The target was a ferredoxin domain oxidoreductase from Sphingomonadaceae, possibly a single domain of it: MVSIESEVAIITADLEVVLGGTDHNLSWSSAHSLVAVMLQADLTPPFSCLVGKCGACLCTLVEGQVSMDHNEVLDDGDIAEGYVLGCQAKPLTPNVKITFD

The starting design was a minibinder of 91 residues: GPPYRHAQIPMDVDENGNPIYYPGTYMLVESDEDEEILRLVATHIARRNKGFPVDLSKISPEVYRRARRILERNGQTKARRMLRKLERLVQ

Predicted starting complex, target first:
């Protein structure tokens, strides 16, 4: 008998991400963090620890919703204002817009 | 003074409350003095976030005013968040 914990369903979002004044449009699967999908597209997002501890990957959610797998940096007020750790972010909605600027 | 440059600004502290400098936490600064001011403020914010004591006497009205000006001029996500944290820290 295999006991399988329920996983959040895989979601693919249309991602618009602003980095260094340039707007990028990517397909973003919830199997990958925002930073990971940007790196796969040969972009240079800011990051360091990749585990939610440092805040180097800080960005702002403009449209849509995301989850964060781990977060030791942002408090409830930060989250309410739309701040996101890009290395931990996964899409929850089919359209997401994020800016690192 | 030196030209504009990227300075490492801490967003975290270790288990002793000392600042941790990660490569990806750069902010643009205009002088060594501005860098020192931002590092002081950022360290206090990070210490408060981790539950360490914070010595607010180190953030004089002049330090606060200068930090606010630097962060407002920067305008980027990291600077905007830091400004809001600074405002709450001294409130």
């Amino acid at each position: 008998m295999v006991s399988i914990e329920s996983e959040v369903a895989i979601i693919t979002a249309d991602l618009e991400v602003v980095l260094g004044g340039t707007d990028h449009n990517l397909s973003w699967s919830s199997a990958h963090s925002l930073v990971a999908v940007m790196l796969q597209a040969d972009l240079t997002p800011p990051f360091s620890c990749l585990v939610g501890k440092c805040g180097a990957c800080l960005c702002t959610l403009v449209e849509g919703q995301v989850s964060m797998d781990h977060n030791e940096v942002l408090d409830d007020g930060d989250i309410a204002e739309g701040y996101v750790l890009g290395c931990q972010a996964k899409p929850l909605t089919p359209n997401v817009k994020i800016t690192f600027d | 003074g030196p030209p504009y440059r990227h300075a490492q600004i801490p967003m975290d502290v270790d288990e002793n409350g000392n600042p941790i400098y990660y490569p990806g936490t750069y902010m643009l600064v205009e002088s060594d003095e501005d860098e020192e001011i931002l590092r002081l403020v950022a360290t206090h914010i990070a210490r408060r976030n981790k539950g360490f004591p914070v010595d607010l006497s180190k953030i004089s009205p002049e330090v606060y005013r200068r930090a606010r000006r630097i962060l407002e001029r920067n305008g980027q996500t990291k600077a905007r968040r830091m400004l809001r944290k600074l405002e709450r820290l001294v409130q």

Let's begin with the site. The target offered a loop running from Pro46 to Ala56, a hydrophobic patch formed by Leu58, Leu74 and Tyr83, and an acidic stretch including Asp75, Asp78 and Glu81. Its Thr60 and its last residues, Thr99 to Asp101, supplied partners for hydrogen bonds. The binder met the first of these regions mainly with loops, and the rest mainly with its third helix.

All structures and binding effects here were computed, not measured in a laboratory. Each variant was compared with the best design up to that point, which I'll call the reference. Mutated residues always belong to the binder, and the residues they touch belong to the target.

## Variant 1: Position 24

We start with Gly24 to Phe. This loop glycine only grazed the target's Pro46, Phe47, Ser48 and Ala56. Engineered into the reference, the mutation was predicted to preserve binding.

The new ring merely brushed Phe47 and Ala56, and the binder's Met11 lost its packing against Gly55. The extra bulk apparently found little to rest on, and the glycine stayed.

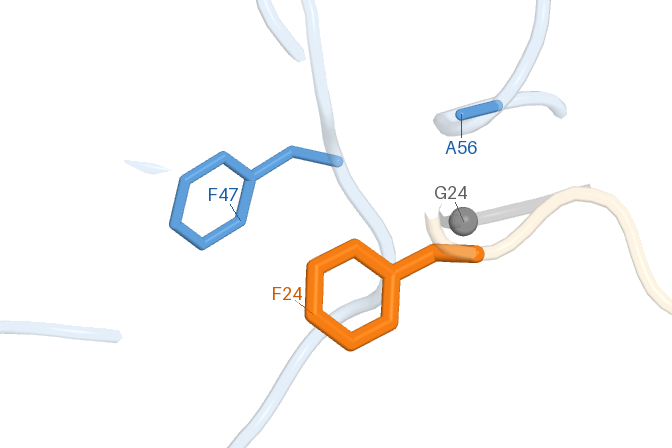
Gly24 to Phe beside Phe47 and Ala56, with the old residue in gray, the new one in orange and target residues in blue. Dashes in these pictures mark polar contacts in a single prediction; the text goes by what most predictions agree on, which may be fewer bonds.

## Variant 2: Positions 22, 81 and 84

Three changes were made to the binder: Tyr22 to Phe, Arg81 to Gly and Arg84 to His. Tyr22, in a loop, lay against Ser48 and Cys54. In the third helix, Arg81 covered the hydrophobic patch, hydrogen-bonded to the Val73 backbone and formed a salt bridge with Asp78, while Arg84 paired with the target's Glu81. The predicted outcome was a decline.

No reliable pose emerged. Removing two positive charges and putting glycine in a helix were both plausible costs.

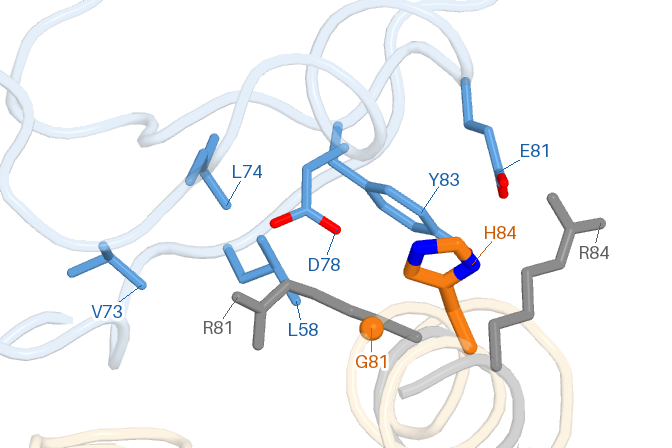
Arg81 to Gly and Arg84 to His, laid onto the earlier pose, with target Leu58, Asp78, Glu81 and Tyr83.

## Variant 3: Positions 49, 80 and 84

Next came Asn49 to Ile, Arg80 to Tyr and Arg84 to Glu. Asn49, in the first helix, skimmed Glu72 and Val73; Arg80 hydrogen-bonded to the Asp101 backbone, and Arg84 paired with Glu81. Under these mutations, computed affinity went down.

The complex could not be modelled with confidence. Glutamate facing the target's Glu81 might have been repelled, though I can't separate that from the other changes.

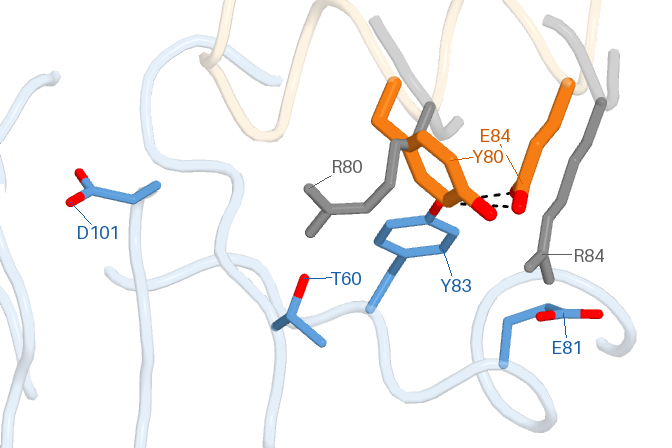
Arg84 to Glu and Arg80 to Tyr, with target Thr60, Glu81, Tyr83 and Asp101.

## Variant 4: Positions 22 and 80

Tyr22 to Glu and Arg80 to Tyr replaced the ring against Ser48 and Cys54 and the arginine bonded to Asp101. Honestly, this mutant looked like a step backward in the prediction.

Again there was no dependable pose to inspect. Arg80 to Tyr had now appeared in two setbacks, which made it a suspect, but it was never tested alone.

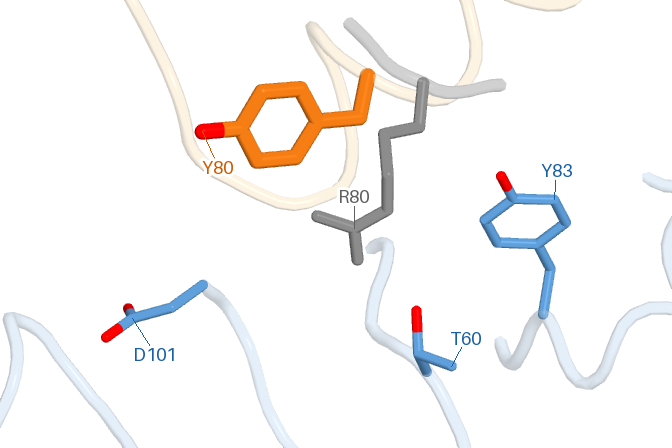
Arg80 to Tyr, with target Thr60, Tyr83 and Asp101.

## Variant 5: Position 77

Now consider Thr77 to Ser, in the third helix. The threonine touched Leu58, Cys59 and Tyr83, and hydrogen-bonded to Thr60 and the Asp101 backbone. Built into the reference, the mutation greatly tightened predicted binding.

Serine kept those bonds, nestled against Cys59 and Phe100, and added bonds to the backbones of Thr99 and Phe100. Elsewhere, the binder's Lys78 reached Leu58 and its Arg88 paired with Glu81. Losing one methyl group probably let the helix settle closer to the target's final residues. This became the reference.

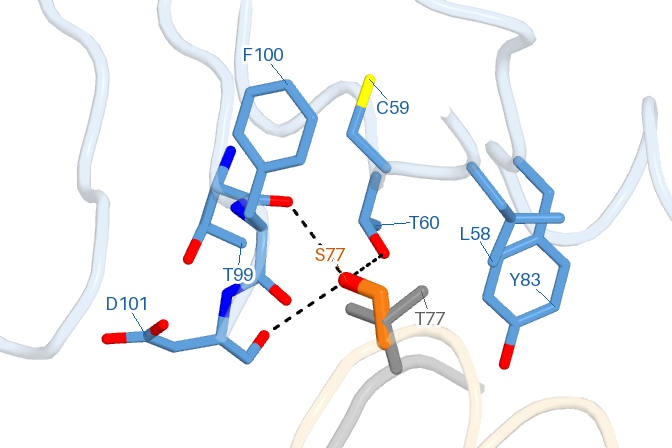
Thr77 to Ser, with target Cys59, Thr60, Thr99, Phe100 and Asp101.

## Variant 6: Positions 24, 81 and 85

The changes here were Gly24 to Ser, Arg81 to Lys and Lys85 to Leu. Gly24 skirted the target's loop, Arg81 spanned the hydrophobic patch, and Lys85 formed salt bridges with Asp75 and Asp78. The computed result was a steep decline.

No trustworthy pose was available. Leucine cannot form salt bridges, which offered one possible explanation, but any of the three could have contributed.

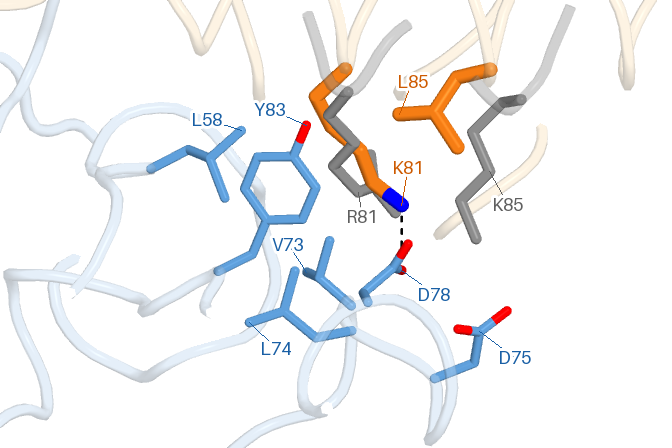
Arg81 to Lys and Lys85 to Leu, with target Leu58, Asp75, Asp78 and Tyr83.

## Variant 7: Positions 22 and 49

Tyr22 to His came with Asn49 to Gln. In this reference, Tyr22 leaned on Cys54, and Asn49 had no steady partner. With both mutations, predicted affinity went up.

His22 touched Ser48 as well as Cys54, and Gln49 hydrogen-bonded to the Val73 backbone. The smaller ring may have fitted better, the longer amide may have supplied the reach, or both. The pair was carried forward.

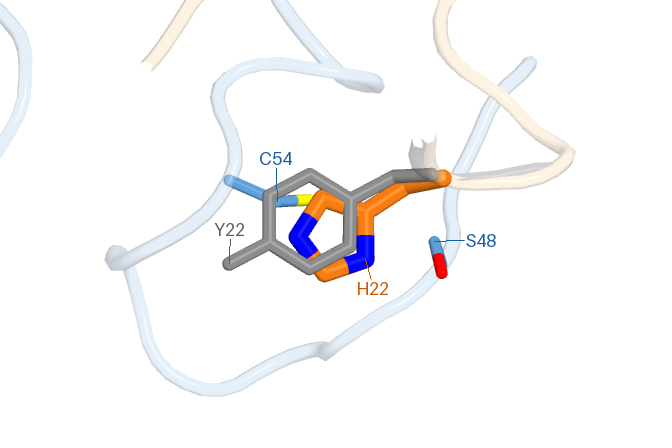
Tyr22 to His, with target Ser48 and Cys54.

## Variant 8: Position 81

What about Arg81 to Tyr? The arginine lay across Leu58, Leu74 and Tyr83 and paired with Asp78. Frankly, the modelled mutant looked like a wash.

Tyrosine covered the same residues without the salt bridge, and the binder's Gln76 came to rest on Asp101. Aromatic packing perhaps made up for the lost charge. The reference was unchanged.

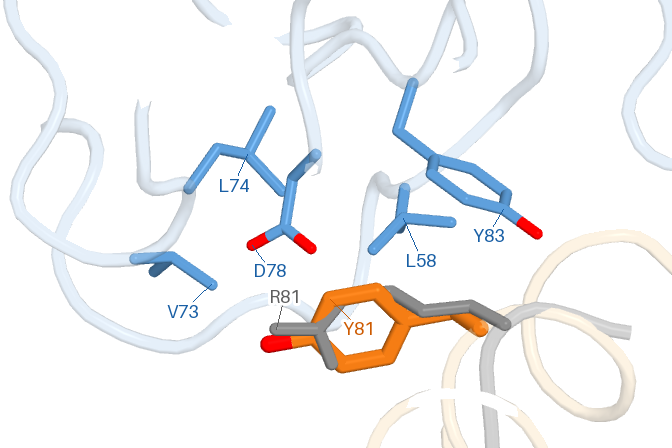
Arg81 to Tyr, with target Leu58, Leu74, Asp78 and Tyr83.

## Variant 9: Positions 12, 76 and 81

Arg81 to Tyr returned on the hydrophobic patch, alongside Asp12 to Glu and Gln76 to Ile. From the binder's loops, Asp12 grazed Lys53, and Gln76 grazed Phe100 and Asp101. Introduced together, the mutations were predicted to tighten binding.

Tyr81 packed as before, while Glu12 and Ile76 remained peripheral. The binder gained a hydrogen bond from His22 to Ser48 and a salt bridge from Arg88 to Asp78, but lost the bond from Gln49 to Val73 and one from Ser77 to Phe100. These trades did not clearly explain the gain. Since tyrosine alone had been neutral, at least one loop mutation presumably mattered. All three were kept.

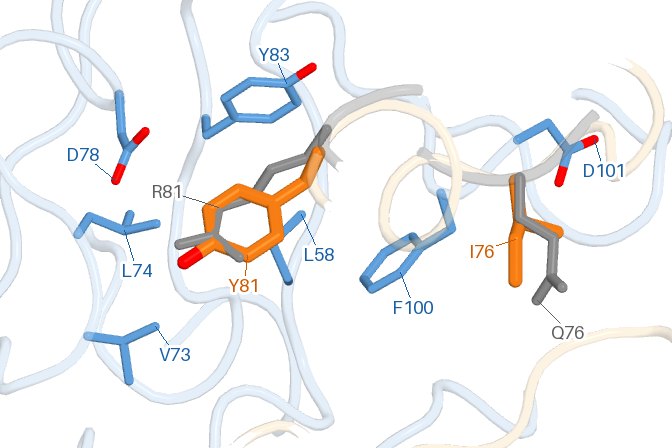
Arg81 to Tyr and Gln76 to Ile, with target Leu58, Leu74, Tyr83, Phe100 and Asp101.

## Variant 10: Position 25

One change was made to a binder loop: Thr25 to Gln, where the threonine rested on Ala56. The predicted outcome was essentially no change.

Glutamine kept that contact and added a hydrogen bond to the Cys54 backbone. The cost of ordering a flexible side chain may have cancelled the benefit. Thr25 stayed.

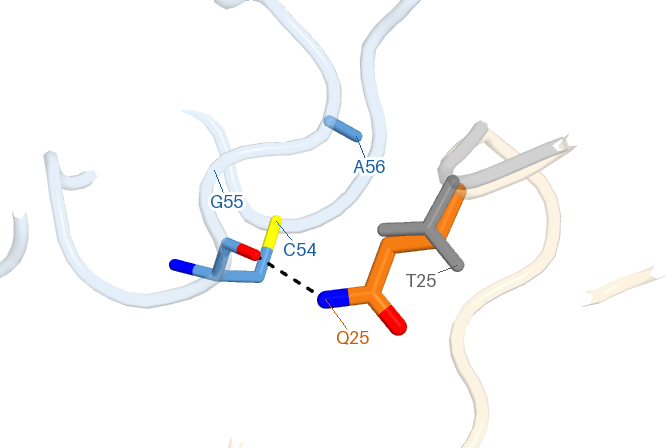
Thr25 to Gln, with target Cys54, Gly55 and Ala56.

## Variant 11: Positions 12, 23 and 78

Then came Glu12 to Ile, Pro23 to Asp and Lys78 to Arg. Glu12 brushed Lys53 and Cys54, and Pro23 brushed Ser48. Lys78 lay against Ala56 and Leu58 and bonded to the Ala56 backbone. Under these mutations, computed affinity rose.

Ile12 now packed against Cys54, while Asp23 and Arg78 repeated their predecessors' contacts. The binder's Gln49 regained its bond to Val73, though His22 and Tyr81 lost theirs to Ser48 and Tyr83. A hydrophobic partner for the cysteine was a plausible benefit, but it wasn't isolated. All three entered the reference.

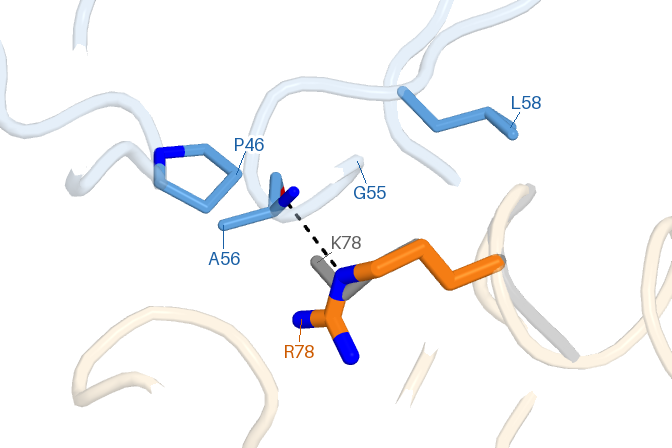
Lys78 to Arg, with target Pro46, Gly55, Ala56 and Leu58.

## Variant 12: Position 25

Thr25 to Val exchanged a hydroxyl for a methyl on the residue touching Ala56. Honestly, the prediction made this mutant look like a step backward.

Valine still touched Ala56, so the contacts gave no explanation. Given that glutamine had been tolerated, the position may have preferred a polar group.

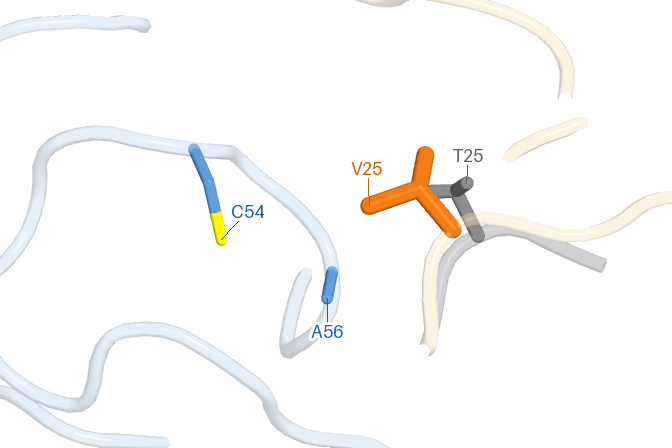
Thr25 to Val, with target Cys54 and Ala56.

## Variant 13: Positions 25, 75 and 81

This variant combined Thr25 to Ile, Gly75 to Glu and Tyr81 to Asn. Thr25 sat on Ala56, the loop residue Gly75 skimmed Asp101, and Tyr81 covered the hydrophobic patch. Engineered into the reference, the mutations sharply loosened predicted binding.

Asn81 hydrogen-bonded to Asp78 but no longer reached Leu74; the other two kept their contacts. Reduced coverage of the patch, another nonpolar residue at 25 and an acid near Asp101 could each have hurt.

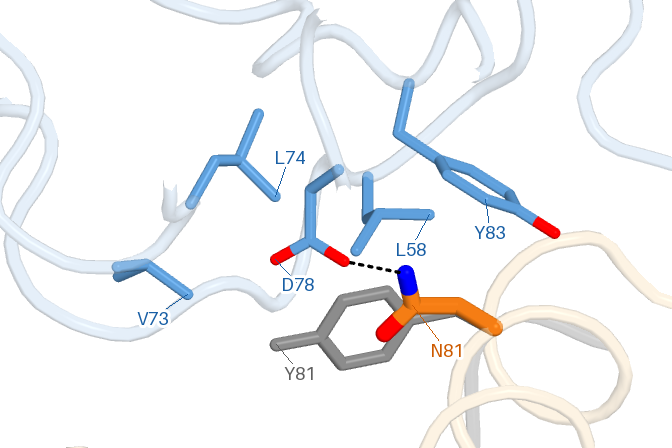
Tyr81 to Asn, with target Leu58, Leu74, Asp78 and Tyr83.

## Variant 14: Positions 76, 81 and 85

The binder next received Ile76 to Val, Tyr81 to Arg and Lys85 to Gln. Ile76 lightly touched Phe100 and Asp101, Tyr81 occupied the patch, and Lys85 bridged Asp75 and Asp78. The modelled outcome was a large decline.

Arg81 paired with Asp78 but missed Leu74, and Gln85 offered only a hydrogen bond to Asp78. The binder's Ser77 also lost its packing with Phe100, and its Arg78 let go of Ala56. That suggested the helix had shifted.

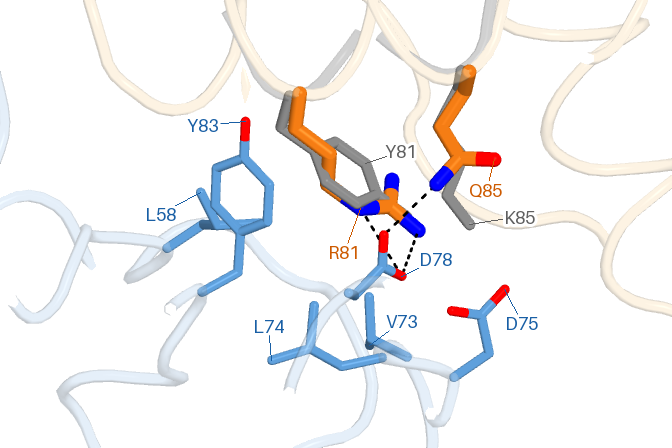
Tyr81 to Arg and Lys85 to Gln, with target Leu58, Leu74, Asp75 and Asp78.

## Variant 15: Positions 12 and 81

Ile12 to Val and Tyr81 to Arg altered the residues on Cys54 and the hydrophobic patch, respectively. Under this pair, predicted affinity went far down.

Without a credible pose, the cause remained uncertain. Arginine had matched tyrosine earlier, so either the shorter residue at 12 was costly or the intervening mutations had changed what suited position 81, or both.

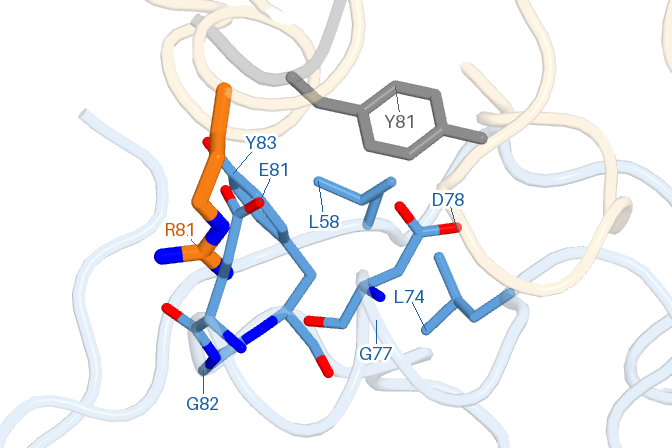
Tyr81 to Arg, laid onto the earlier pose, with target Leu58, Leu74, Asp78 and Tyr83.

## Variant 16: Positions 24, 76 and 85

Now take Gly24 to Lys, Ile76 to Val and Lys85 to Arg. Gly24 grazed Pro46, Phe47 and Ala56; Ile76 skimmed Phe100 and Asp101; and Lys85 paired with Asp75 and Asp78. Frankly, the computed mutant looked like a big step backward.

Lys24 packed against Phe47, Arg85 kept its partners, and the binder's Arg84 and Arg88 gained salt bridges. Yet its Arg78 lost hold of Ala56 and Leu58, and the extra charge pairs apparently could not compensate. Both variants carrying Val76 had lost Arg78's contact with Ala56, although neither isolated that mutation.

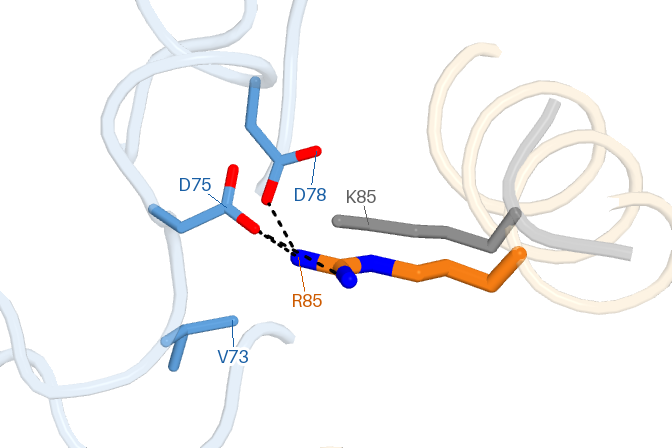
Lys85 to Arg, with target Val73, Asp75 and Asp78.

## Variant 17: Position 49

Gln49 to Tyr replaced the amide bonded to the Val73 backbone. Placed in the reference, the mutation was predicted to loosen binding.

Tyrosine kept that bond and added packing against Val73 and Asp75, while the binder's Arg80 bonded to Thr60. The contacts did not explain the decline, though shielding the charged Asp75 from water may have carried a cost. Gln49 stayed.

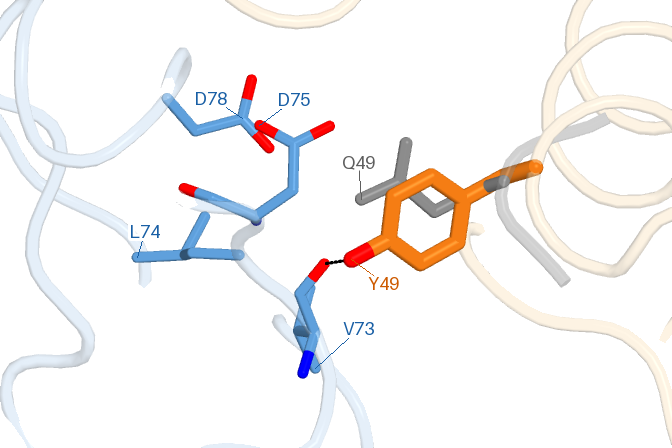
Gln49 to Tyr, with target Val73, Leu74, Asp75 and Asp78.

## What the predictions favored

The best design was variant 11, predicted to bind far better than the start, with a confidently modelled interface. It carried Asp12 to Ile, Tyr22 to His, Pro23 to Asp, Asn49 to Gln, Gln76 to Ile, Thr77 to Ser, Lys78 to Arg and Arg81 to Tyr.

Here is its sequence: GPPYRHAQIPMIVDENGNPIYHDGTYMLVESDEDEEILRLVATHIARRQKGFPVDLSKISPEVYRRARRILERNGISRARYMLRKLERLVQ

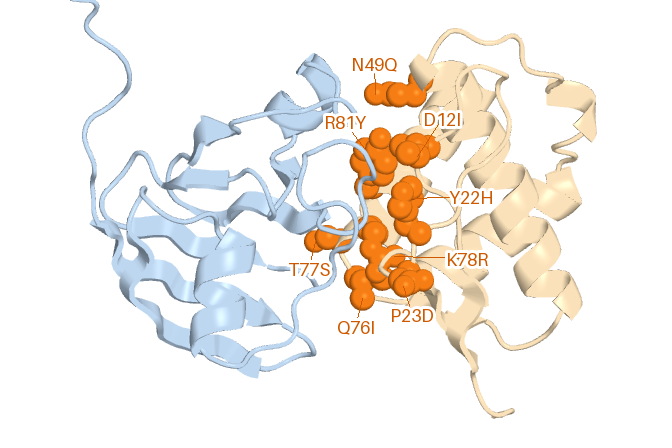
The final complex, with the target in pale blue, the binder in pale orange and side chains that differ from the start as orange spheres.

So what did this target want? The predictions favored an interface carried by the binder's third helix. The clearest lesson was serine at 77, small and polar against the target's Thr60 and terminal backbone, and the only gain traced to a single mutation. Around it, the best design had a long basic residue at 78 on Ala56 and Leu58, arginine at 80 on the Asp101 backbone, a large side chain such as tyrosine at 81 over the hydrophobic patch, and positive charges at 84, 85 and 88 facing the acids.

Beyond that helix, the predictions favored a polar residue at 25 and, as parts of combinations, isoleucine at 12 and 76, histidine at 22 and glutamine at 49. They argued directly against valine at 25 and tyrosine at 49. More tentatively, because these changes came in groups, they discouraged shrinking 12, 76 or 81, returning to arginine at 81 in the final design, and removing the positive charges at 80, 84 or 85. Extra contacts alone were no guarantee of better predicted binding.